User: A tryptophan on a strand of the target sits amid the site I'm studying. The target is the molybdopterin synthase catalytic subunit from Candidatus Methylacidithermus pantelleriae, and its partner is a 70-residue minibinder.

Target: MGRILTQRDGPMEISVRLTSHPLESWELSFPLDGSSGVVLVFYGVVRREEQNHWIEALHYEAYETMAKEELFRICQELGKRYPCQRVEVVHRVGKVPVGEASLGIRVFARHRSEALGLLTELVDRLKERVPIWKAPCTINNS

Starting binder: SRITLDVEGDKIKVIVDVSSDVKAELEEAKERVYQAVRQLYEQGLFVKEIELEIRLGGRTYIIIFTTVDQ

How do they meet?

Reply: All structures and binding effects here are computed, not measured. That tryptophan, target Trp133, touches binder Val37, Val47, Ile50 and Phe65. The binder's first helix lies against target Tyr63 and Met66, while its fourth strand pairs with the backbone of target Lys134.

User: What does the replacement T67K do in that fourth strand?

Reply: It is predicted to strengthen binding. Threonine only grazes the target, whereas lysine rests on target Trp133 and hydrogen-bonds to the backbone of Leu126, Lys127 and Val130. Its long side chain probably brings a positive charge to carbonyls exposed at the end of a target helix. This mutant becomes the running best.

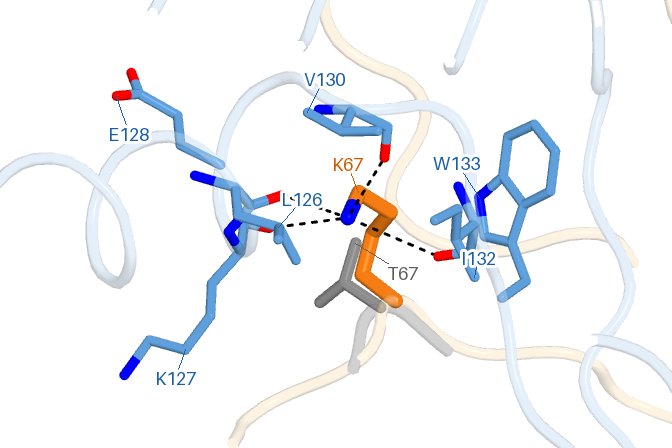
T67K beside target Leu126, Lys127, Val130 and Trp133, with the old side chain gray, the new one orange and target residues blue. The close-ups each come from a single predicted structure, whose polar contacts are dashed; the text counts only contacts that most of the models share.

User: What about adding V37Y/D69N?

Reply: Predicted binding is weaker. Binder Tyr37 reaches target Met66 and Pro131 but gives up valine's contact with Tyr63. Binder Asn69 removes a negative charge near target Glu50 and touches Lys134. The bulky ring may shift the binder's helix, though neither replacement is tested alone.

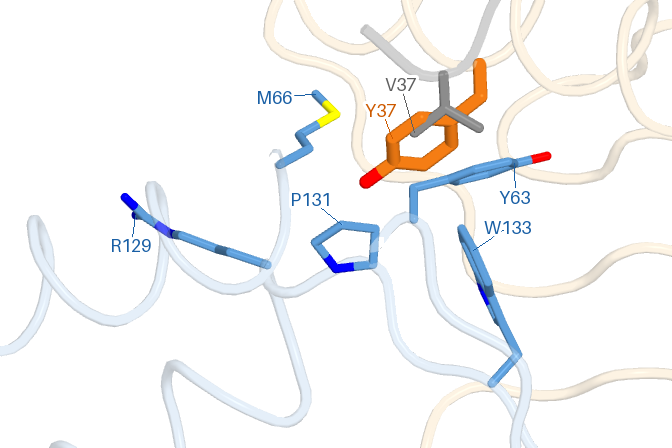
V37Y near target Tyr63, Met66, Pro131 and Trp133.

User: And I50F/T66S/K67Q/D69N?

Reply: This mutant scores below the running best. Binder Gln67 keeps a bond to the backbone of target Lys127 but loses those to Leu126 and Val130. Binder Ser66 retains only the backbone pairing with target Lys134. These losses may outweigh the new contact between binder Phe50 and target Glu61.

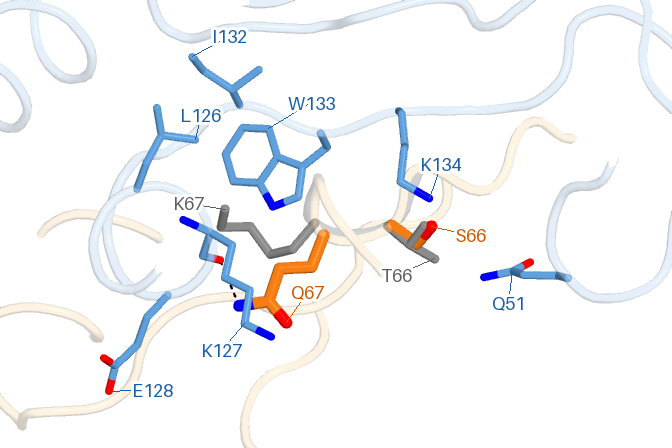
K67Q/T66S near target Leu126, Lys127 and Lys134.

User: How does K67P fare?

Reply: It is expected to reduce affinity. Proline still touches target Trp133 but cannot donate hydrogen bonds, which suggests that lysine's value lies in reaching the target backbone.

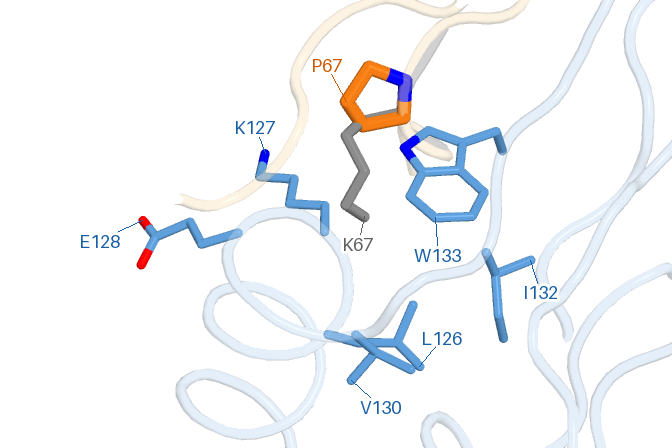
K67P beside target Leu126, Lys127, Val130 and Trp133.

User: What happens with Y34Q/F65M?

Reply: The pair is predicted to be very damaging. In the running best, binder Tyr34 lies against target Ala62 and Tyr63, and binder Phe65 covers target His59, Glu61, Lys134 and Ala135. The mutant cannot be placed reliably, so blaming the lost aromatic surfaces is an inference.

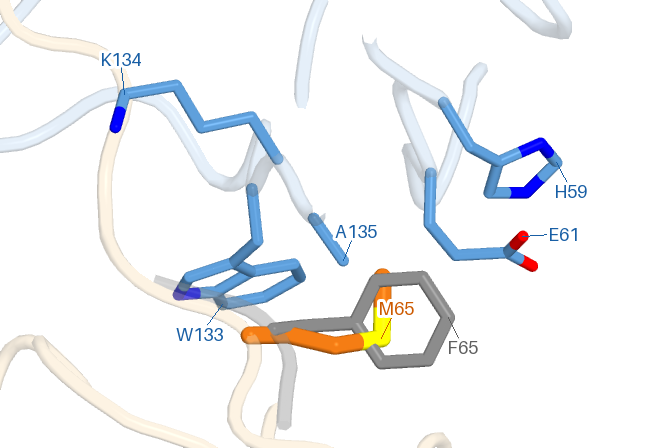
F65M with target His59, Glu61, Lys134 and Ala135.

User: And Y41F/V47L/F65E/V68T?

Reply: Predicted binding is far weaker, with no dependable model of the complex. Binder Tyr41 loses the hydroxyl that bonds to the backbone of target Arg129. Binder Glu65 could repel target Glu61, and binder Thr68 adds polarity where valine meets target Tyr60 and Ile132. Any of the replacements could contribute.

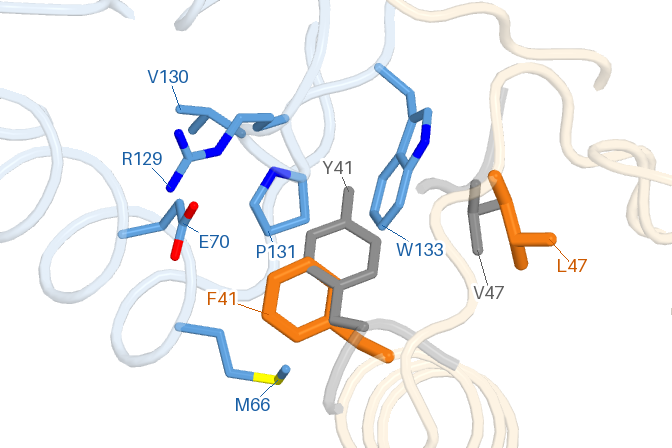
Y41F/V47L near target Met66, Arg129, Pro131 and Trp133.

User: What does V37L/Y41W/F46V/E49A do?

Reply: It is predicted to weaken binding. Binder Trp41 keeps tyrosine's neighbours and adds target Glu70, but lacks the bond to Arg129's backbone. Binder Val46 also loses phenylalanine's contact with that arginine. Binder Leu37 and Ala49 change little, so a looser hold around target Arg129 is a plausible cause.

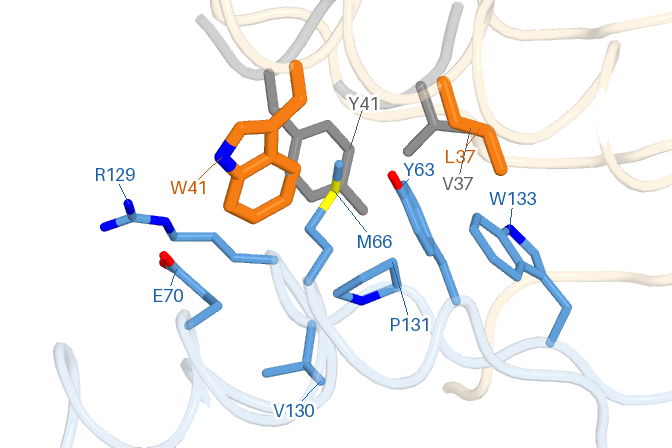
Y41W/V37L near target Tyr63, Met66, Glu70 and Arg129.

User: How about K48Q/F65Y?

Reply: The pair is predicted to be tolerated, with no clear gain. Binder Gln48 adds a hydrogen bond to the backbone of target Glu128, while binder Tyr65 covers the same residues as phenylalanine. The running best still carries only T67K.

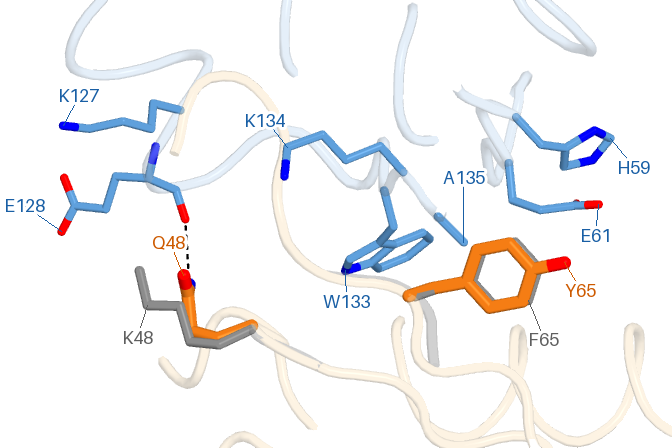
F65Y/K48Q with target His59, Glu61, Glu128 and Ala135.

User: And R38V/Y41I/F46Q/I63F?

Reply: This mutant scores far below the running best, and its position on the target is uncertain. It removes binder Arg38's salt bridge with target Glu69, along with both binder rings that lie against target Arg129. The loss cannot be assigned to one replacement.

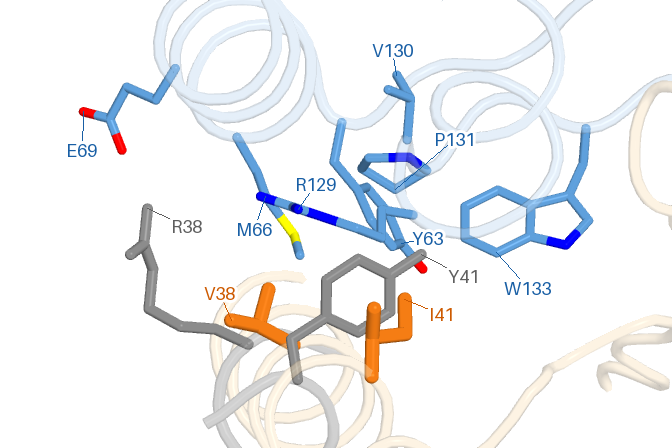
Y41I/R38V near target Tyr63, Glu69 and Arg129.

User: What comes of K30Y/Q70I?

Reply: Predicted binding is about the same, so neither is kept. Binder Tyr30 trades a salt bridge with target Glu61 for packing and hydrogen bonds along Glu61 to Tyr63. At the binder's tip, Ile70 settles against target Val123 and Lys127. Gains and losses may cancel.

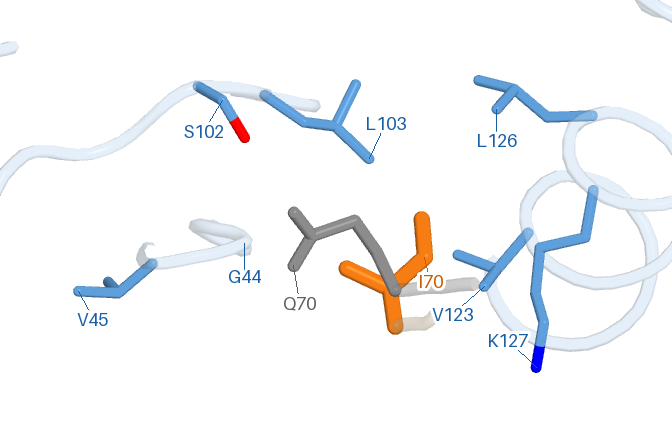
Q70I beside target Gly44, Leu103, Val123 and Lys127.

User: What about V37M/Y41W/T66I/D69Y?

Reply: It is expected to reduce affinity sharply. No trustworthy arrangement emerges, so the new contacts are unknown. The hydroxyls of binder Tyr41 and Thr66 both disappear, and their bonds to target Arg129 and Lys134 may be missed.

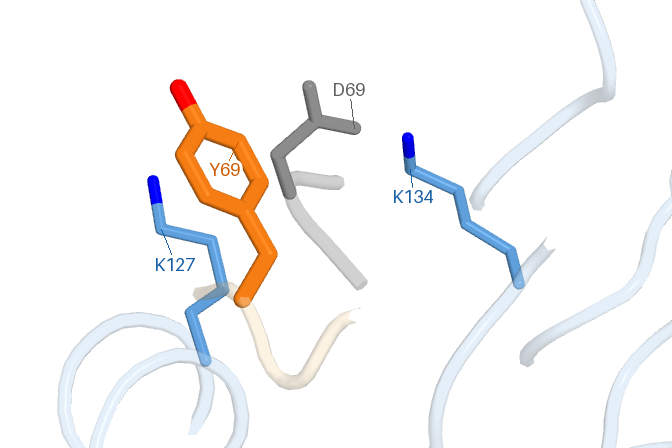
D69Y laid onto the earlier design's pose, near target Lys127 and Lys134.

User: And R38F/T66W/K67Y/V68L?

Reply: These are predicted to be highly damaging together, and the binder finds no convincing placement. Binder Thr66 and Val68 normally pair with the backbone of target Lys134 and Ile132, with binder Lys67 between them. Bulkier side chains may disrupt that close fit.

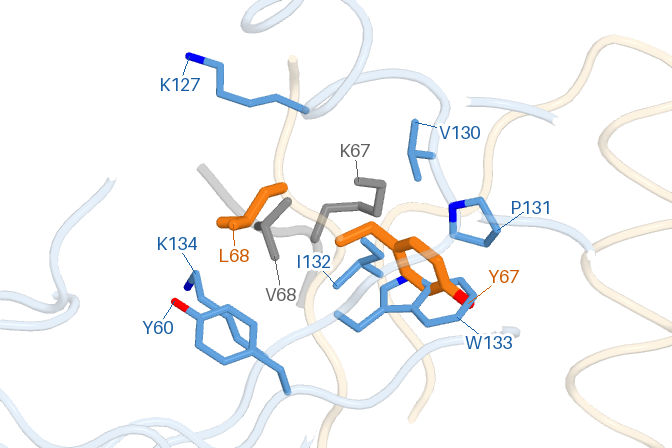
V68L/K67Y laid onto the earlier design's pose, near target Tyr60, Ile132 and Trp133.

User: What does Y41F/V47L do without other replacements?

Reply: Predicted binding is far weaker, again without a reliable complex, so this pair suffices for the kind of loss seen when it accompanies F65E/V68T. Binder Phe41 cannot make tyrosine's bond to target Arg129, and binder Leu47 may fit poorly against target Trp133. Their effects remain unseparated.

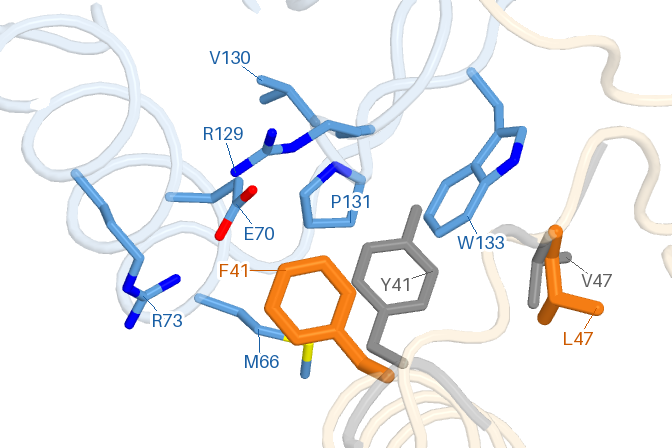
Y41F/V47L with target Met66, Arg129, Pro131 and Trp133.

User: How does K30E/Y34F compare?

Reply: It scores below the running best. Binder Glu30 loses lysine's salt bridge with target Glu61 and puts a like charge in that area. Binder Phe34 stays on target Tyr63 but lacks tyrosine's hydrogen bonds to Glu61 and Ala62. Losing both links to that glutamate may explain the result.

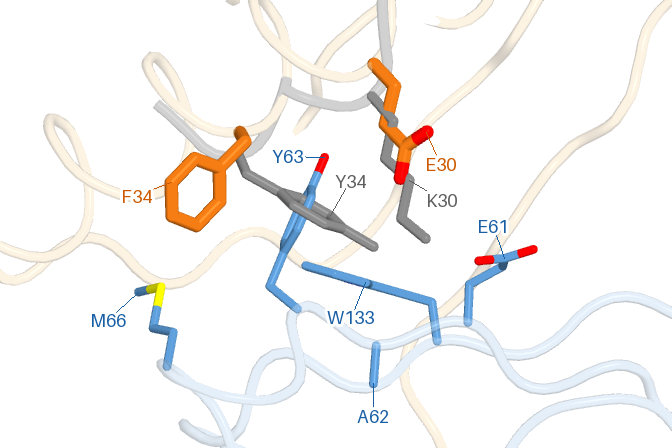
Y34F/K30E beside target Glu61, Ala62 and Tyr63.

User: And F46Y/Q70Y?

Reply: This pair is expected to enhance affinity greatly, and it joins T67K in the running best. Where glutamine only brushes the surface, binder Tyr70 fits against target Gly44 and Leu103 and hydrogen-bonds to His91 and Ser102, while its backbone bonds to target Lys127. A ring with a polar tip seems well suited to this mixed pocket. Binder Tyr46 keeps target Arg129 and adds Glu128, so it may share the credit.

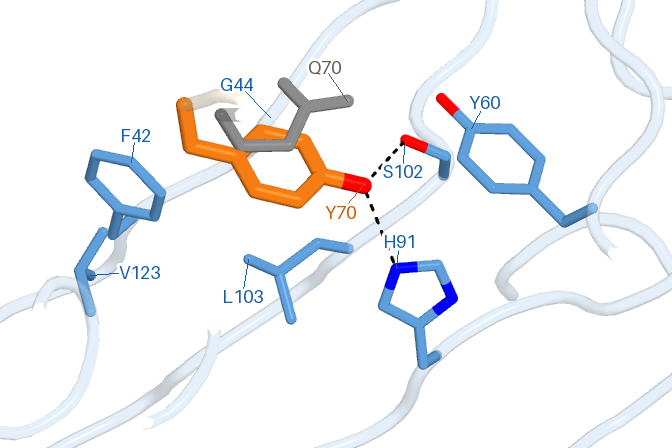
Q70Y among target Gly44, His91, Ser102 and Leu103.

User: What does Y70W do there?

Reply: It is predicted to weaken binding. Tryptophan touches more of the target, including Val45 and Tyr60, but loses the hydrogen bonds to His91 and Ser102. Those bonds apparently matter more than extra surface.

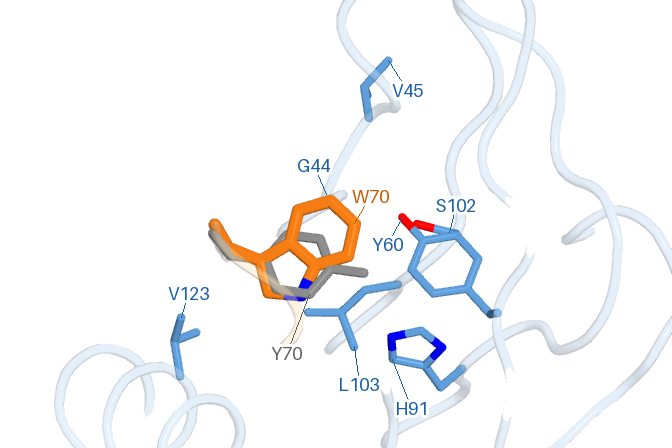
Y70W among target Val45, Tyr60, His91 and Ser102.

User: What about R38V/F65L?

Reply: Predicted binding is essentially unchanged, and the running best stays. Binder Arg38 hardly reaches the target in this background, so valine has little to lose. Binder Leu65 drops target Glu61 and Ala135 but holds Trp133, suggesting that a ring is not essential here.

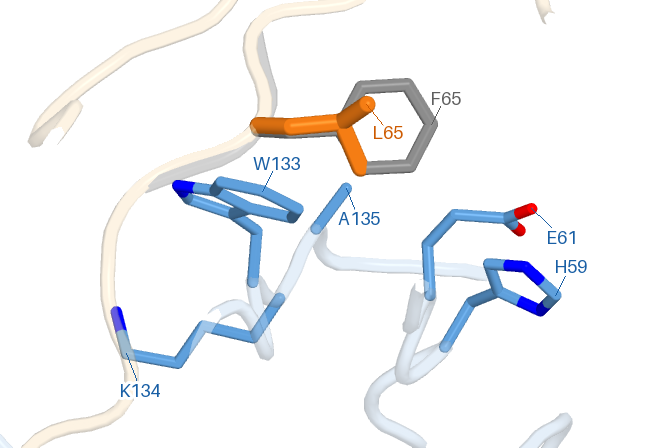
F65L near target Glu61, Trp133 and Ala135.

User: And L45I/Y46F/K67A/Y70Q?

Reply: This mutant scores far below the running best. Binder Ala67 cannot make lysine's bonds to the target backbone, and binder Gln70 loses target His91 and Ser102. Binder Phe46 still meets target Arg129, and binder position 45 has no lasting contact either way, so the losses at 67 and 70 are the likelier causes.

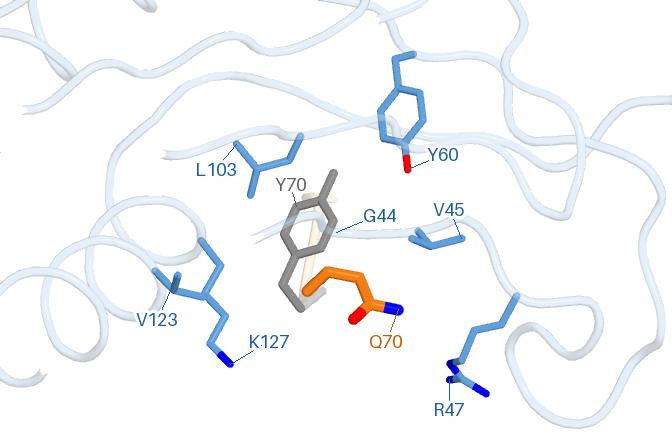
Y70Q near target Gly44, Val45, Leu103 and Lys127.

User: How does E8D/V18A/Y34F/R59K fare?

Reply: It is predicted to be advantageous and becomes the running best. Binder Phe34 lies on target Ala62 and Tyr63, while binder Arg38 regains its bond to target Tyr63 and its salt bridge with Glu69. The other replaced residues make no persistent target contact, so the cause is unclear. Y34F also appears in the lower-scoring K30E/Y34F, which points to K30E or the different background in that case.

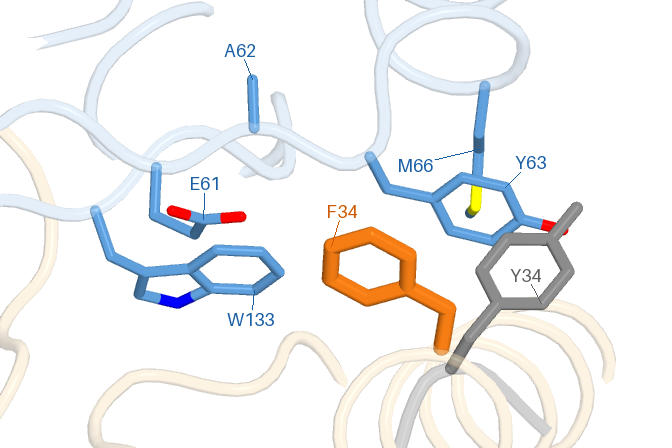
Y34F beside target Ala62, Tyr63 and Met66.

User: Which design is best overall?

Reply: The one carrying E8D/V18A/Y34F/F46Y/R59K/T67K/Q70Y, whose predicted binding is far stronger than the starting binder's, with a confidently modelled interface.

Final binder: SRITLDVDGDKIKVIVDASSDVKAELEEAKERVFQAVRQLYEQGLYVKEIELEIRLGGKTYIIIFTKVDY

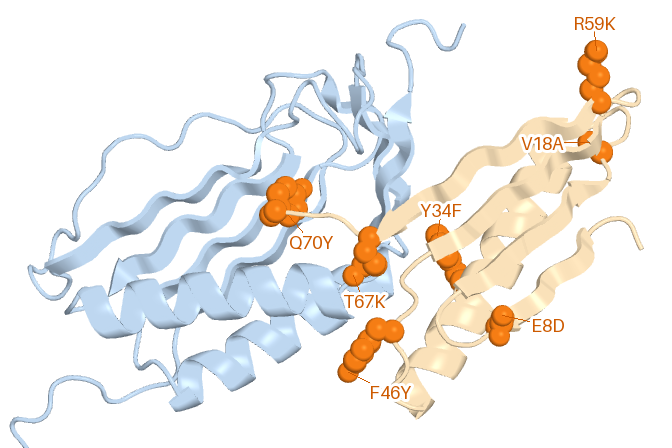
The final complex, with the target pale blue, the binder pale orange and side chains that differ from the start as orange spheres.

User: So what does this target want from a binder?

Reply: The predictions favor hydrophobic side chains around target Trp133, supplied by binder Val37, Val47, Ile50 and Val68, and backbone pairing from binder Thr66 and Val68 to target Lys134 and Ile132. Binder position 67 does best with lysine, which reaches the backbone at the end of a target helix. Binder position 70 does best with tyrosine, whose hydroxyl can meet target His91 and Ser102.

Elsewhere they favor binder Tyr41 and an aromatic residue at 46 against target Arg129, a ring at binder position 34 beside target Tyr63, and binder Lys30 and Arg38 opposite target Glu61 and Glu69, though those charges appear replaceable in some backgrounds. Binder position 65 accepts phenylalanine, tyrosine or leucine.

They argue against proline at binder position 67 and tryptophan at 70. Less directly, since these replacements come in groups, they also discourage replacing binder Tyr41, putting acids near target Glu61, and crowding the paired strand with bulky side chains.